The target was a bacterial acyl carrier protein.

Target sequence: MNTIYEKLKSIITVYLPEDVEVNDITKDSHLMNELNINSAHLVDIVLDIEDEFNIEISNDDIEQMQTVEDAIQAIERKLKD

Starting antibody Fv, numbered sequentially along each chain: VH: EVQLVESGGGLVQPGGSLRLSCAASGFNFSVSRMNWVRQAPGKGLEWVGQIVNLGGITTTHYAESVKGRFTISRDDSKNSLYLQMNSLKTEDTAVYYCARLTAGGLAQSYWGQGTTVTVSS VL: DIVMTQTPLSLSVTPGQPASISCKSSQSLLMSNGHNFLNWVLQKPGQSPQRLIYEASNRDSGVPDRFSGSGSGTDFTLKISRVEAEDVGVYYCMQSYDLPTFGQGTKLEIK

In silico complex, binder last:
């Protein structure tokens, strides 16, 4: 149960607004449009991801990070490097 | 090893200008939300402002006490943060810290050693 | 702006005795998931500030377990179960729910 998805979900949960439940998160969830994560907190999520997975995420990676699945794929790519 | 090193402090007269620099190393500066925090002699910490680059867009925010007089900028190619201070007042006398302040979570916050600005006739 | 109010502003403690610092915010720092965006920061004499506690109750790496944070919403507490000489300094609460603001600070001294 310590998959990339489960770890990422734990990180995202810290920044969820009042009206979004943890159980509403899926791999297809849009970080800002569906989970309502503001742009400032997206930066904090990126920093938490870097520390959790010991990887470095670029601004180009962030620009392509729309959904939870996009974040998983970015993490997977960085772990292979 | 994470380092934040402030420089550029000094003595300046009221109405003058000064530019502070902060050199960063040991972390991913380009995606970090960077802050200036100051501490007047014998007083507590006061947030001054922050800057973030996200998706190619730079956003800054300032404390009301400095808005219109101070400008935060960054050069990600040099891992450097800057504070341009104009129209300085005696109330701006403080140690100025460069800081990565995080909202929460696993990522750590980092603080520099500070640089002293004295605004006096 | 979110106003942070600390009490007491000064605290003198015999070594080995507990200490408690209160922080109140002018609005709730609680997110829907139960996380509070409240931090405790320590500035030791002659040093830069350092974060001790994040999300109200989580200790940063290297922080001794005699430090504990608690509270939710608008009321938060930092406790030191047994104060040691190295704990002297000024303790600040800082909210990170919005643009950061600090409490006035609590100076901890050994008597």
């Amino acid at each position: 149960m310590n998959t990339i998805y489960e770890k990422l979900k734990s990180i995202i949960t810290v920044y969820l607004p009042e009206d979004v439940e943890v159980n509403d998160i899926t791999k297809d969830s849009h970080l800002m449009n569906e989970l309502n994560i503001n742009s400032a907190h997206l930066v904090d999520i990126v920093l938490d991801i870097e520390d959790e997975f010991n990887i470095e995420i670029s601004n180009d990676d962030i620009e392509q990070m729309q959904t939870v699945e996009d974040a998983i794929q970015a993490i997977e790519r960085k772990l292979k490097d | 090893e994470v380092q934040l090193v402030e420089s550029g402090g000094g003595l300046v007269q009221p109405g003058g200008s000064l530019r502070l620099s902060c050199a960063a190393s040991g972390f991913n500066f380009s995606v970090s939300r960077m802050n200036w925090v100051r501490q007047a002699p014998g007083k507590g910490l006061e947030w001054v402002g922050q800057i973030v680059n996200l998706g190619g867009i730079t956003t800054t925010h300032y404390a009301e006490s400095v808005k219109g007089r101070f400008t935060i900028s960054r050069d990600d190619s040099k891992n450097s943060l800057y504070l341009q201070m104009n129209s300085l007042k005696t109330e701006d006398t403080a140690v100025y810290y460069c800081a990565r302040l995080t909202a929460g979570g696993l990522a750590q916050s980092y603080w520099g050693q500070g640089t002293t600005v004295t605004v006096s006739s | 702006d979110i106003v942070m109010t600390q009490t007491p502003l000064s605290l003198s403690v015999t070594p080995g005795q507990p200490a408690s610092i209160s922080c109140k915010s002018s609005q709730s720092l609680l997110m829907s998931n139960g996380h509070n965006f409240l931090n405790w920061v320590l500035q030791k004499p002659g040093q830069s500030p350092q974060r001790l506690i994040y999300e109200a109750s989580n200790r940063d790496s290297g922080v001794p377990d005699r430090f504990s944070g608690s509270g939710s919403g608008t009321d938060f507490t930092l406790k030191i179960s047994r104060v040691e000489a190295e704990d002297v300094g000024v303790y600040y609460c800082m909210q990170s729910y919005d643009l950061p603001t600090f409490g006035q600070g609590t100076k901890l001294e050994i008597k």

Every structure and every effect on binding described here was predicted by computation, and none was measured.

## Mutant 1: VH Leu106

The first replacement was VH leucine 106 to glutamate. This CDR-H3 leucine lay against target Asp51 and Glu52, and its backbone hydrogen-bonded to target Asp48. With glutamate in place, predicted binding was about the same as for the starting design, which remained the incumbent, the best design so far.

The backbone bond survived, although like charges now sat close together and VL Asn33 lost a hydrogen bond to target Val14. The backbone may have mattered more here than the side chain.

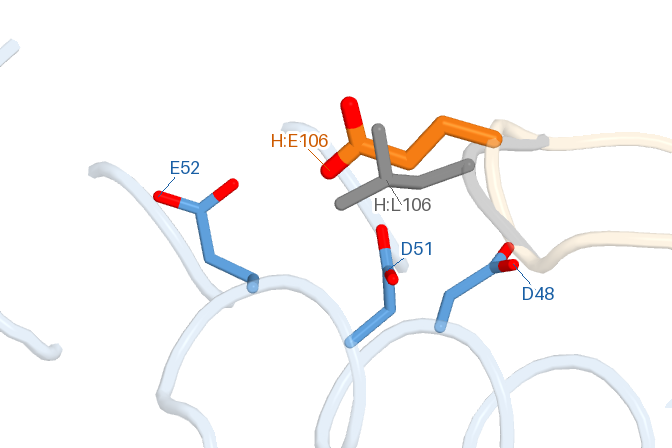
VH leucine 106 to glutamate, with the old side chain gray, the new one orange and target Asp48, Asp51 and Glu52 blue. Throughout, dashed lines are the polar contacts of just the one model drawn; the description keeps to bonds found in a majority of the models.

## Mutant 2: VL Glu55

VL glutamate 55 to isoleucine changed a CDR-L2 residue that only grazed target Val14. After this replacement, the modelled complex held together much as before, and the incumbent stayed. Isoleucine also only grazed Val14, probably too lightly to profit from its hydrophobic character.

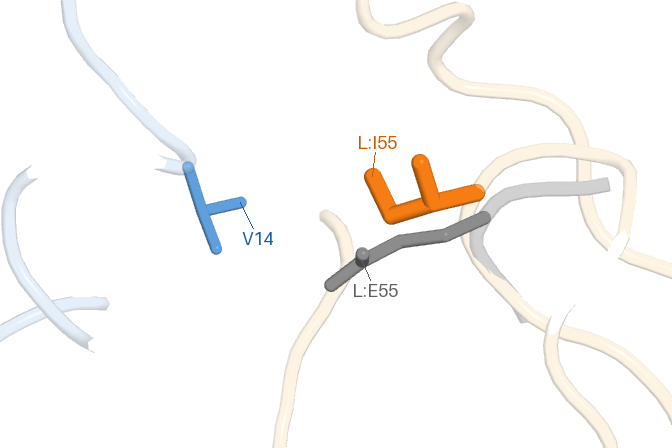
VL glutamate 55 to isoleucine, beside target Val14.

## Mutant 3: VH Val31 and Ala103

VH valine 31 to methionine was paired with VH alanine 103 to tyrosine. Val31, in CDR-H1, rested on target Ser58, Asn59 and Ile62, while Ala103, in CDR-H3, brushed target Tyr15 and Asp44. The pair was evaluated and predicted to hurt binding, so it was dropped.

The complex could not be placed reliably, leaving the new contacts unknown. Either larger side chain might have crowded the interface.

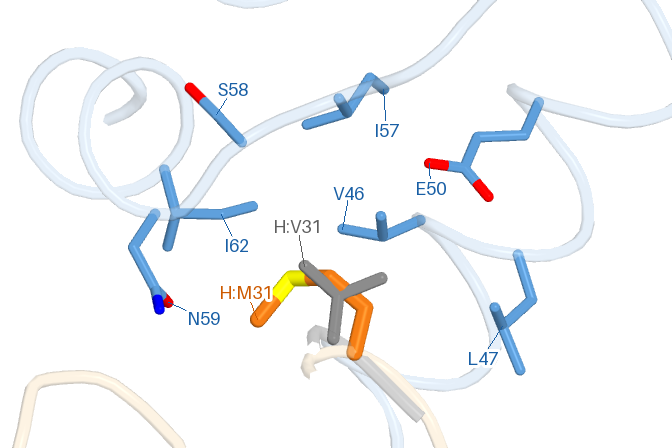
VH valine 31 to methionine, with target residues including Ser58, Asn59 and Ile62.

## Mutant 4: VL Phe37

VL phenylalanine 37 to leucine removed a CDR-L1 ring that lay on target Val14 and Tyr15. With leucine in place, predicted binding was far stronger, and this mutant became the incumbent.

Leucine itself only skimmed target Val14 and His41. Elsewhere, VL Met31 settled on target Tyr15, and the backbones of VH Ala103 and VL Ser32 gained hydrogen bonds to target Asp44 and Leu16, respectively. Some contacts with target Thr13, Glu18 and Val43 were lost. The smaller side chain probably let the surrounding loops seat better.

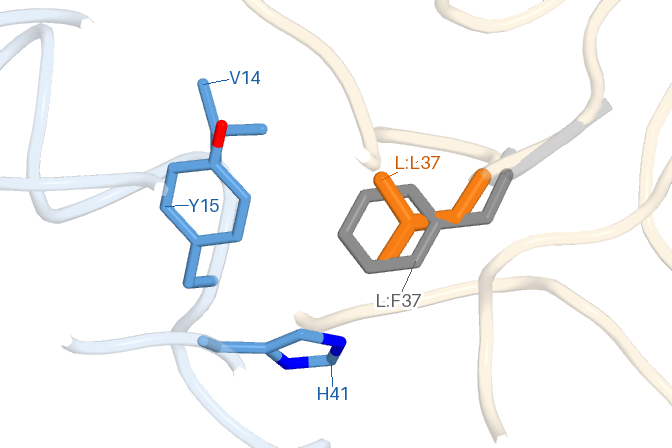
VL phenylalanine 37 to leucine, with target Val14, Tyr15 and His41.

## Mutant 5: VH Val31

VH valine 31 to alanine shortened the side chain resting on target Ser58, Asn59 and Ile62. Owing to this replacement, the modelled complex weakened, and valine was kept.

Alanine made only glancing contacts, including with target Val43, Leu47 and Ile62. The lost packing apparently outweighed a new hydrogen bond between the VH Gly56 backbone and target Glu63.

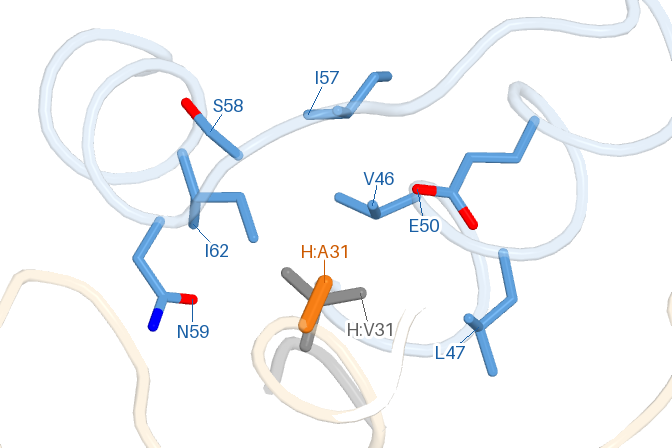
VH valine 31 to alanine, with target residues including Leu47, Asn59 and Ile62.

## Mutant 6: VH Val31 and Gly104

VH valine 31 to threonine came with VH glycine 104 to isoleucine. Val31 touched target Ser58, Asn59 and Ile62, and the Gly104 backbone in CDR-H3 hydrogen-bonded to target Tyr15. On evaluation, the pair hurt computed binding severely and was discarded.

No dependable arrangement of the complex emerged. Threonine is valine-sized but polar, and isoleucine restricts a backbone that glycine leaves flexible, so either could have been responsible.

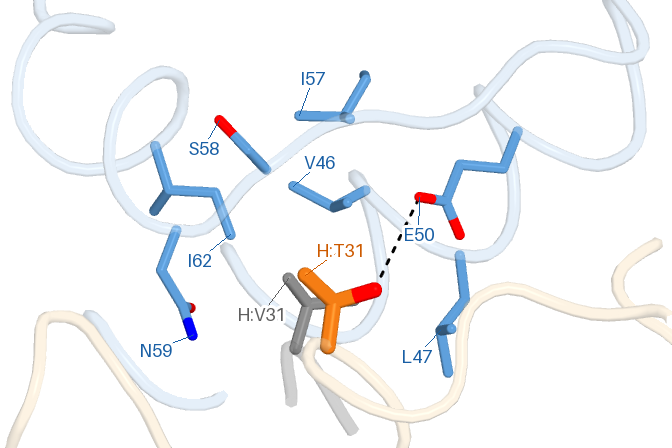
VH valine 31 to threonine, with target residues including Ser58, Asn59 and Ile62.

## Mutant 7: VH Val52

VH valine 52 to leucine lengthened a CDR-H2 side chain that scarcely reached target Val43. With leucine in place, predicted binding was stronger than for the incumbent, and the replacement was carried forward.

Leucine lay against target Ser39, while VH Arg33 gained contact with target Val43 and VH Leu106 with target Asp51. The extra reach probably filled space beside the target helix bearing Ser39.

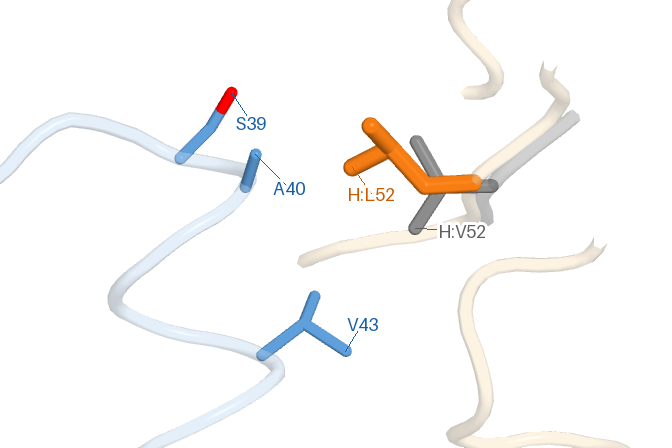
VH valine 52 to leucine, with target Ser39, Ala40 and Val43.

## Mutant 8: VL Leu37

VL leucine 37 to tyrosine altered a residue in light contact with target Val14, Tyr15 and His41. Owing to the tyrosine, the complex was predicted to weaken, so leucine stayed.

Tyrosine hydrogen-bonded to the target Val14 backbone, and its loop gained contacts with target Glu18. However, VH lost packing against target Leu42, Asp51 and Ser58. As with phenylalanine, an aromatic ring here seemed to compromise the wider fit.

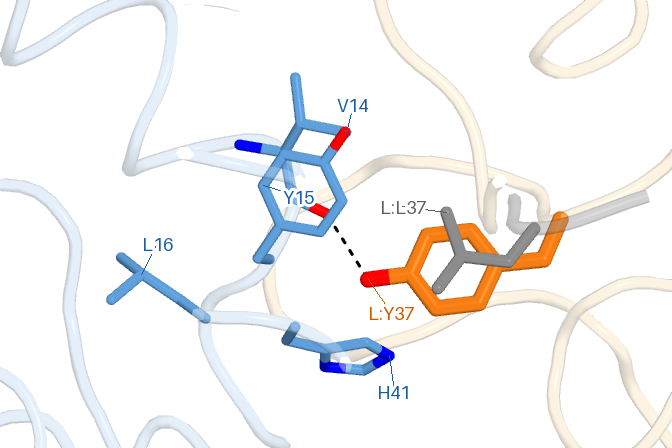
VL leucine 37 to tyrosine, with target Val14, Tyr15, Leu16 and His41.

## Mutant 9: VL Asn33

VL asparagine 33 to arginine changed a CDR-L1 residue that leaned on target Val22. Binding was computed for this replacement, which hurt it, and the incumbent stood.

Arginine touched target Thr13 as well as Val22, and VH Val31 gained contact with target Asn59. These added contacts did not explain the decline.

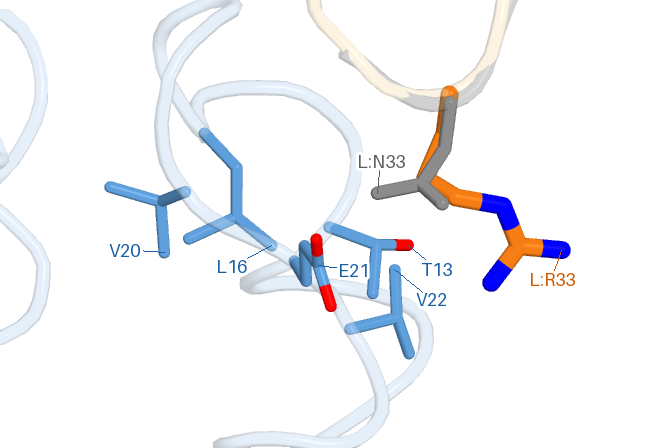
VL asparagine 33 to arginine, with target residues including Thr13 and Val22.

## Mutant 10: VL Ser32 and His35

VL serine 32 to glutamate was combined with VL histidine 35 to isoleucine, both in CDR-L1. Ser32 hydrogen-bonded to the target backbone at Leu16 and Val20 and touched Glu18, while His35 lay on target Thr13 and Val14. With both in place, predicted binding was far weaker than for the incumbent, and neither was kept.

Glutamate retained the backbone-to-backbone bond with Leu16 but lost serine's side-chain bonds and approached the negative target Glu21. Isoleucine only brushed Val14, and VL Ser96 lost its bond to target His41. Repulsion and lost contacts may both have contributed.

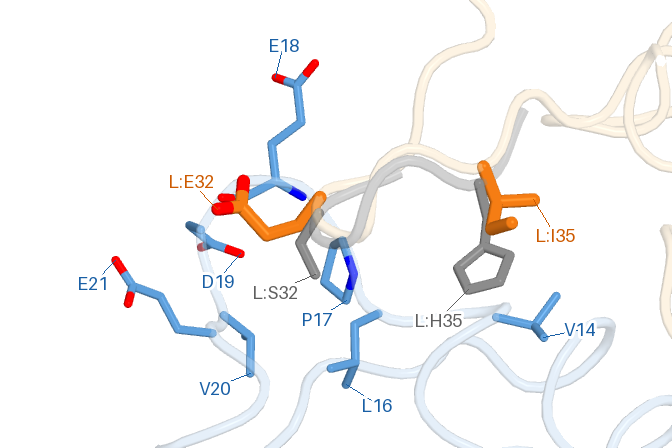
VL serine 32 to glutamate and histidine 35 to isoleucine, with target residues including Val14, Leu16 and Glu21.

## Mutant 11: VH Gln108

VH glutamine 108 to leucine changed a CDR-H3 residue in marginal contact with target Asp51. Following this replacement, the modelled complex stayed about as stable, and glutamine was retained.

Leucine was equally peripheral, which probably limited its effect, although VH Leu106 lost its packing against Asp51.

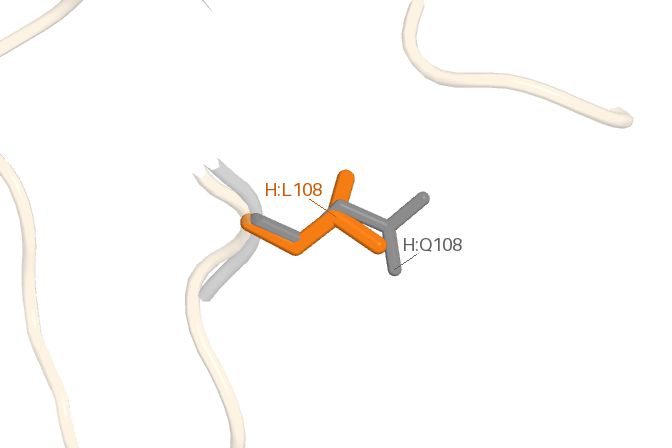
VH glutamine 108 to leucine, with no target residue near enough to be drawn.

## Mutant 12: VH Gln108 and VL Asn33

VH glutamine 108 to lysine was paired with VL asparagine 33 to glycine. The glutamine grazed target Asp51, and the asparagine rested on target Val22. The pair was evaluated and predicted to help binding, making this mutant the incumbent.

Lysine still only grazed Asp51, and glycine lightly touched target Thr13, Leu16 and Val22. VH Val31 gained packing against target Asn59, while VL Ser32 lost packing against Leu16. Lysine may have complemented the acidic surface, or glycine may have relaxed CDR-L1, but neither was tested alone.

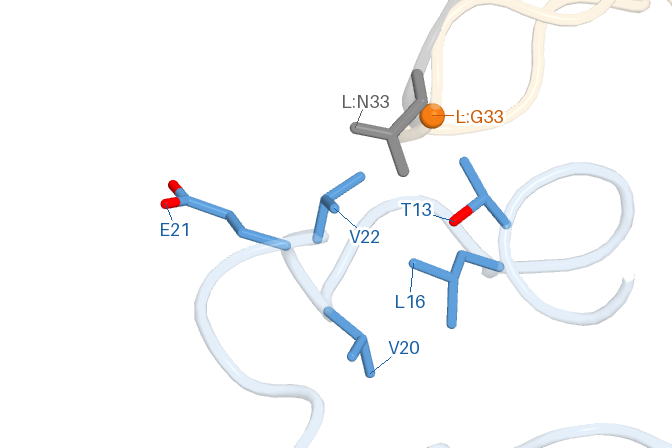
VL asparagine 33 to glycine, with target residues including Thr13, Leu16 and Val22.

## Mutant 13: VL Ser32

VL serine 32 to alanine removed a hydroxyl that bonded to the target backbone at Leu16, Pro17 and Val20. With alanine in place, expected binding was about the same as for the incumbent, which was kept.

Alanine preserved the backbone-to-backbone bond with Leu16 and nestled against target Leu16 and Glu18. That packing may have offset the missing hydroxyl.

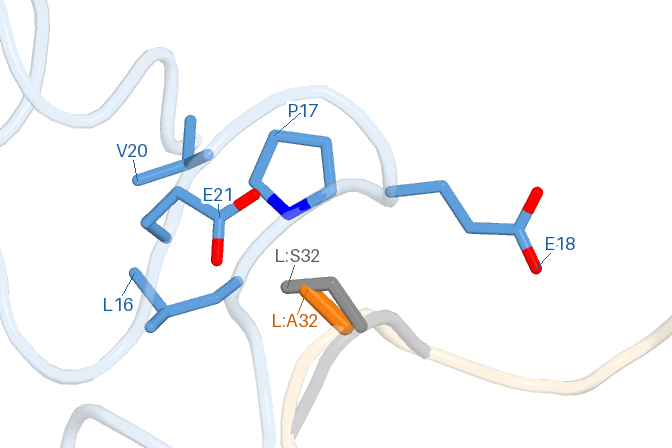
VL serine 32 to alanine, with target residues including Leu16, Pro17, Glu18 and Val20.

## Mutant 14: VH Arg33

VH arginine 33 to proline removed a CDR-H1 side chain that formed a salt bridge with target Asp44, bonded to the Ala40 backbone and touched Ala40 and Val43. After the replacement, the complex was predicted to hold as before, and arginine stayed.

Proline lay against target Val43 and Leu47. VH Leu54 also met Val43, and the VH Gly55 backbone bonded to target Asn59. These gains plausibly compensated for the salt bridge.

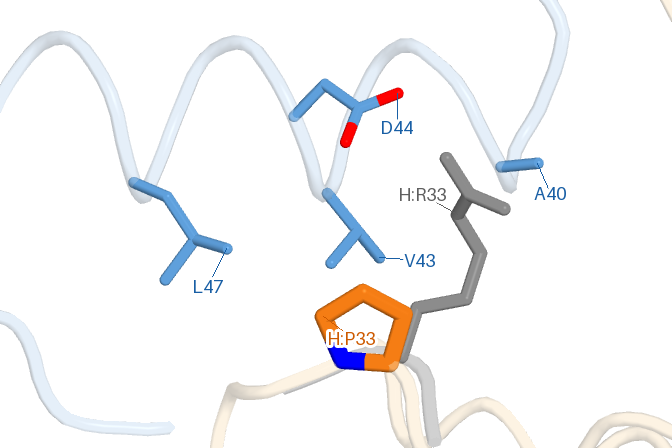
VH arginine 33 to proline, with target Ala40, Val43, Asp44 and Leu47.

## Mutant 15: VL Tyr97

VL tyrosine 97 to tryptophan enlarged a CDR-L3 ring that skimmed target Glu18 and His41. Binding was computed for this replacement, which neither helped nor hurt, so it was not adopted.

Tryptophan only brushed His41, and VH Thr102 lost packing against target Asp44. Neither ring seemed close enough to contribute much.

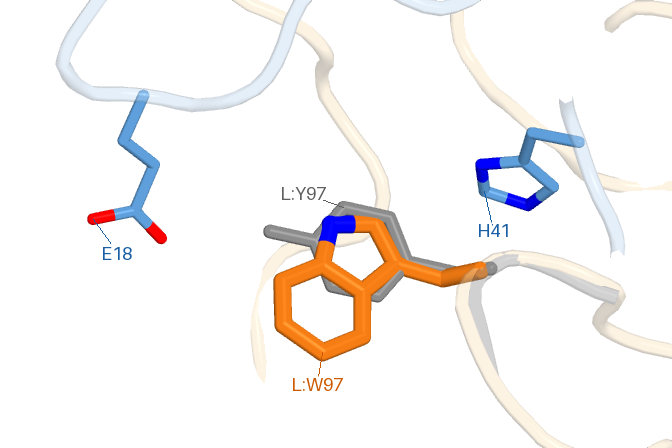
VL tyrosine 97 to tryptophan, with target Glu18 and His41.

## Mutant 16: VH Leu106

VH leucine 106 to arginine changed a residue that touched target Glu52 and bonded through its backbone to target Asp48. With arginine in place, predicted binding was about the same as for the incumbent, and leucine remained.

Arginine kept the backbone bond and formed salt bridges with target Asp51 and Glu52. Since neither charge changed the outcome here, water may have screened these interactions.

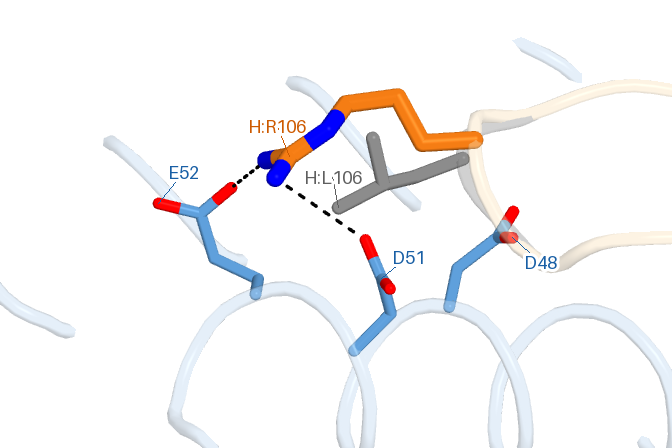
VH leucine 106 to arginine, with target Asp48, Asp51 and Glu52.

## What the predictions favored

Mutant 12 was the best design overall, with far stronger predicted binding than the start and a confidently modelled interface. It carried VH valine 52 to leucine, VH glutamine 108 to lysine, VL asparagine 33 to glycine and VL phenylalanine 37 to leucine.

Final sequences: VH: EVQLVESGGGLVQPGGSLRLSCAASGFNFSVSRMNWVRQAPGKGLEWVGQILNLGGITTTHYAESVKGRFTISRDDSKNSLYLQMNSLKTEDTAVYYCARLTAGGLAKSYWGQGTTVTVSS VL: DIVMTQTPLSLSVTPGQPASISCKSSQSLLMSGGHNLLNWVLQKPGQSPQRLIYEASNRDSGVPDRFSGSGSGTDFTLKISRVEAEDVGVYYCMQSYDLPTFGQGTKLEIK

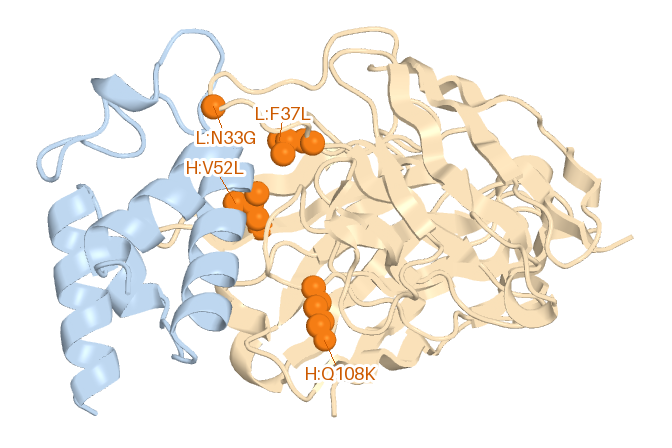
The final complex, with the target pale blue, the binder pale orange and side chains differing from the start as orange spheres.

The predictions favored a binder that met this acidic target largely through backbone hydrogen bonds and modest hydrophobic side chains. The backbone of VH Ala103, Gly104, Leu106 and Ala107 engaged target Tyr15, Asp44 and Asp48, while VH Asn28 bonded to target Glu50. Aliphatic residues suited the neighboring surface, with VH Val31 and Leu54 against target Ile62 and VH Leu52 against target Ser39 and Ala40. In VL, the preference was for leucine at 37 and a small residue at 32, beside His35 on target Thr13 and Val14. VH Lys108 and VL Gly33 were supported only as a pair.

The predictions disfavored aromatic rings at VL 37, arginine at VL 33 and alanine at VH 31. Paired replacements also cast doubt on bulk at VH 103 and 104, glutamate at VL 32 and isoleucine at VL 35. Adding salt bridges at VH 106 or removing one at VH 33 made little difference, suggesting that fit mattered more than pairing charges.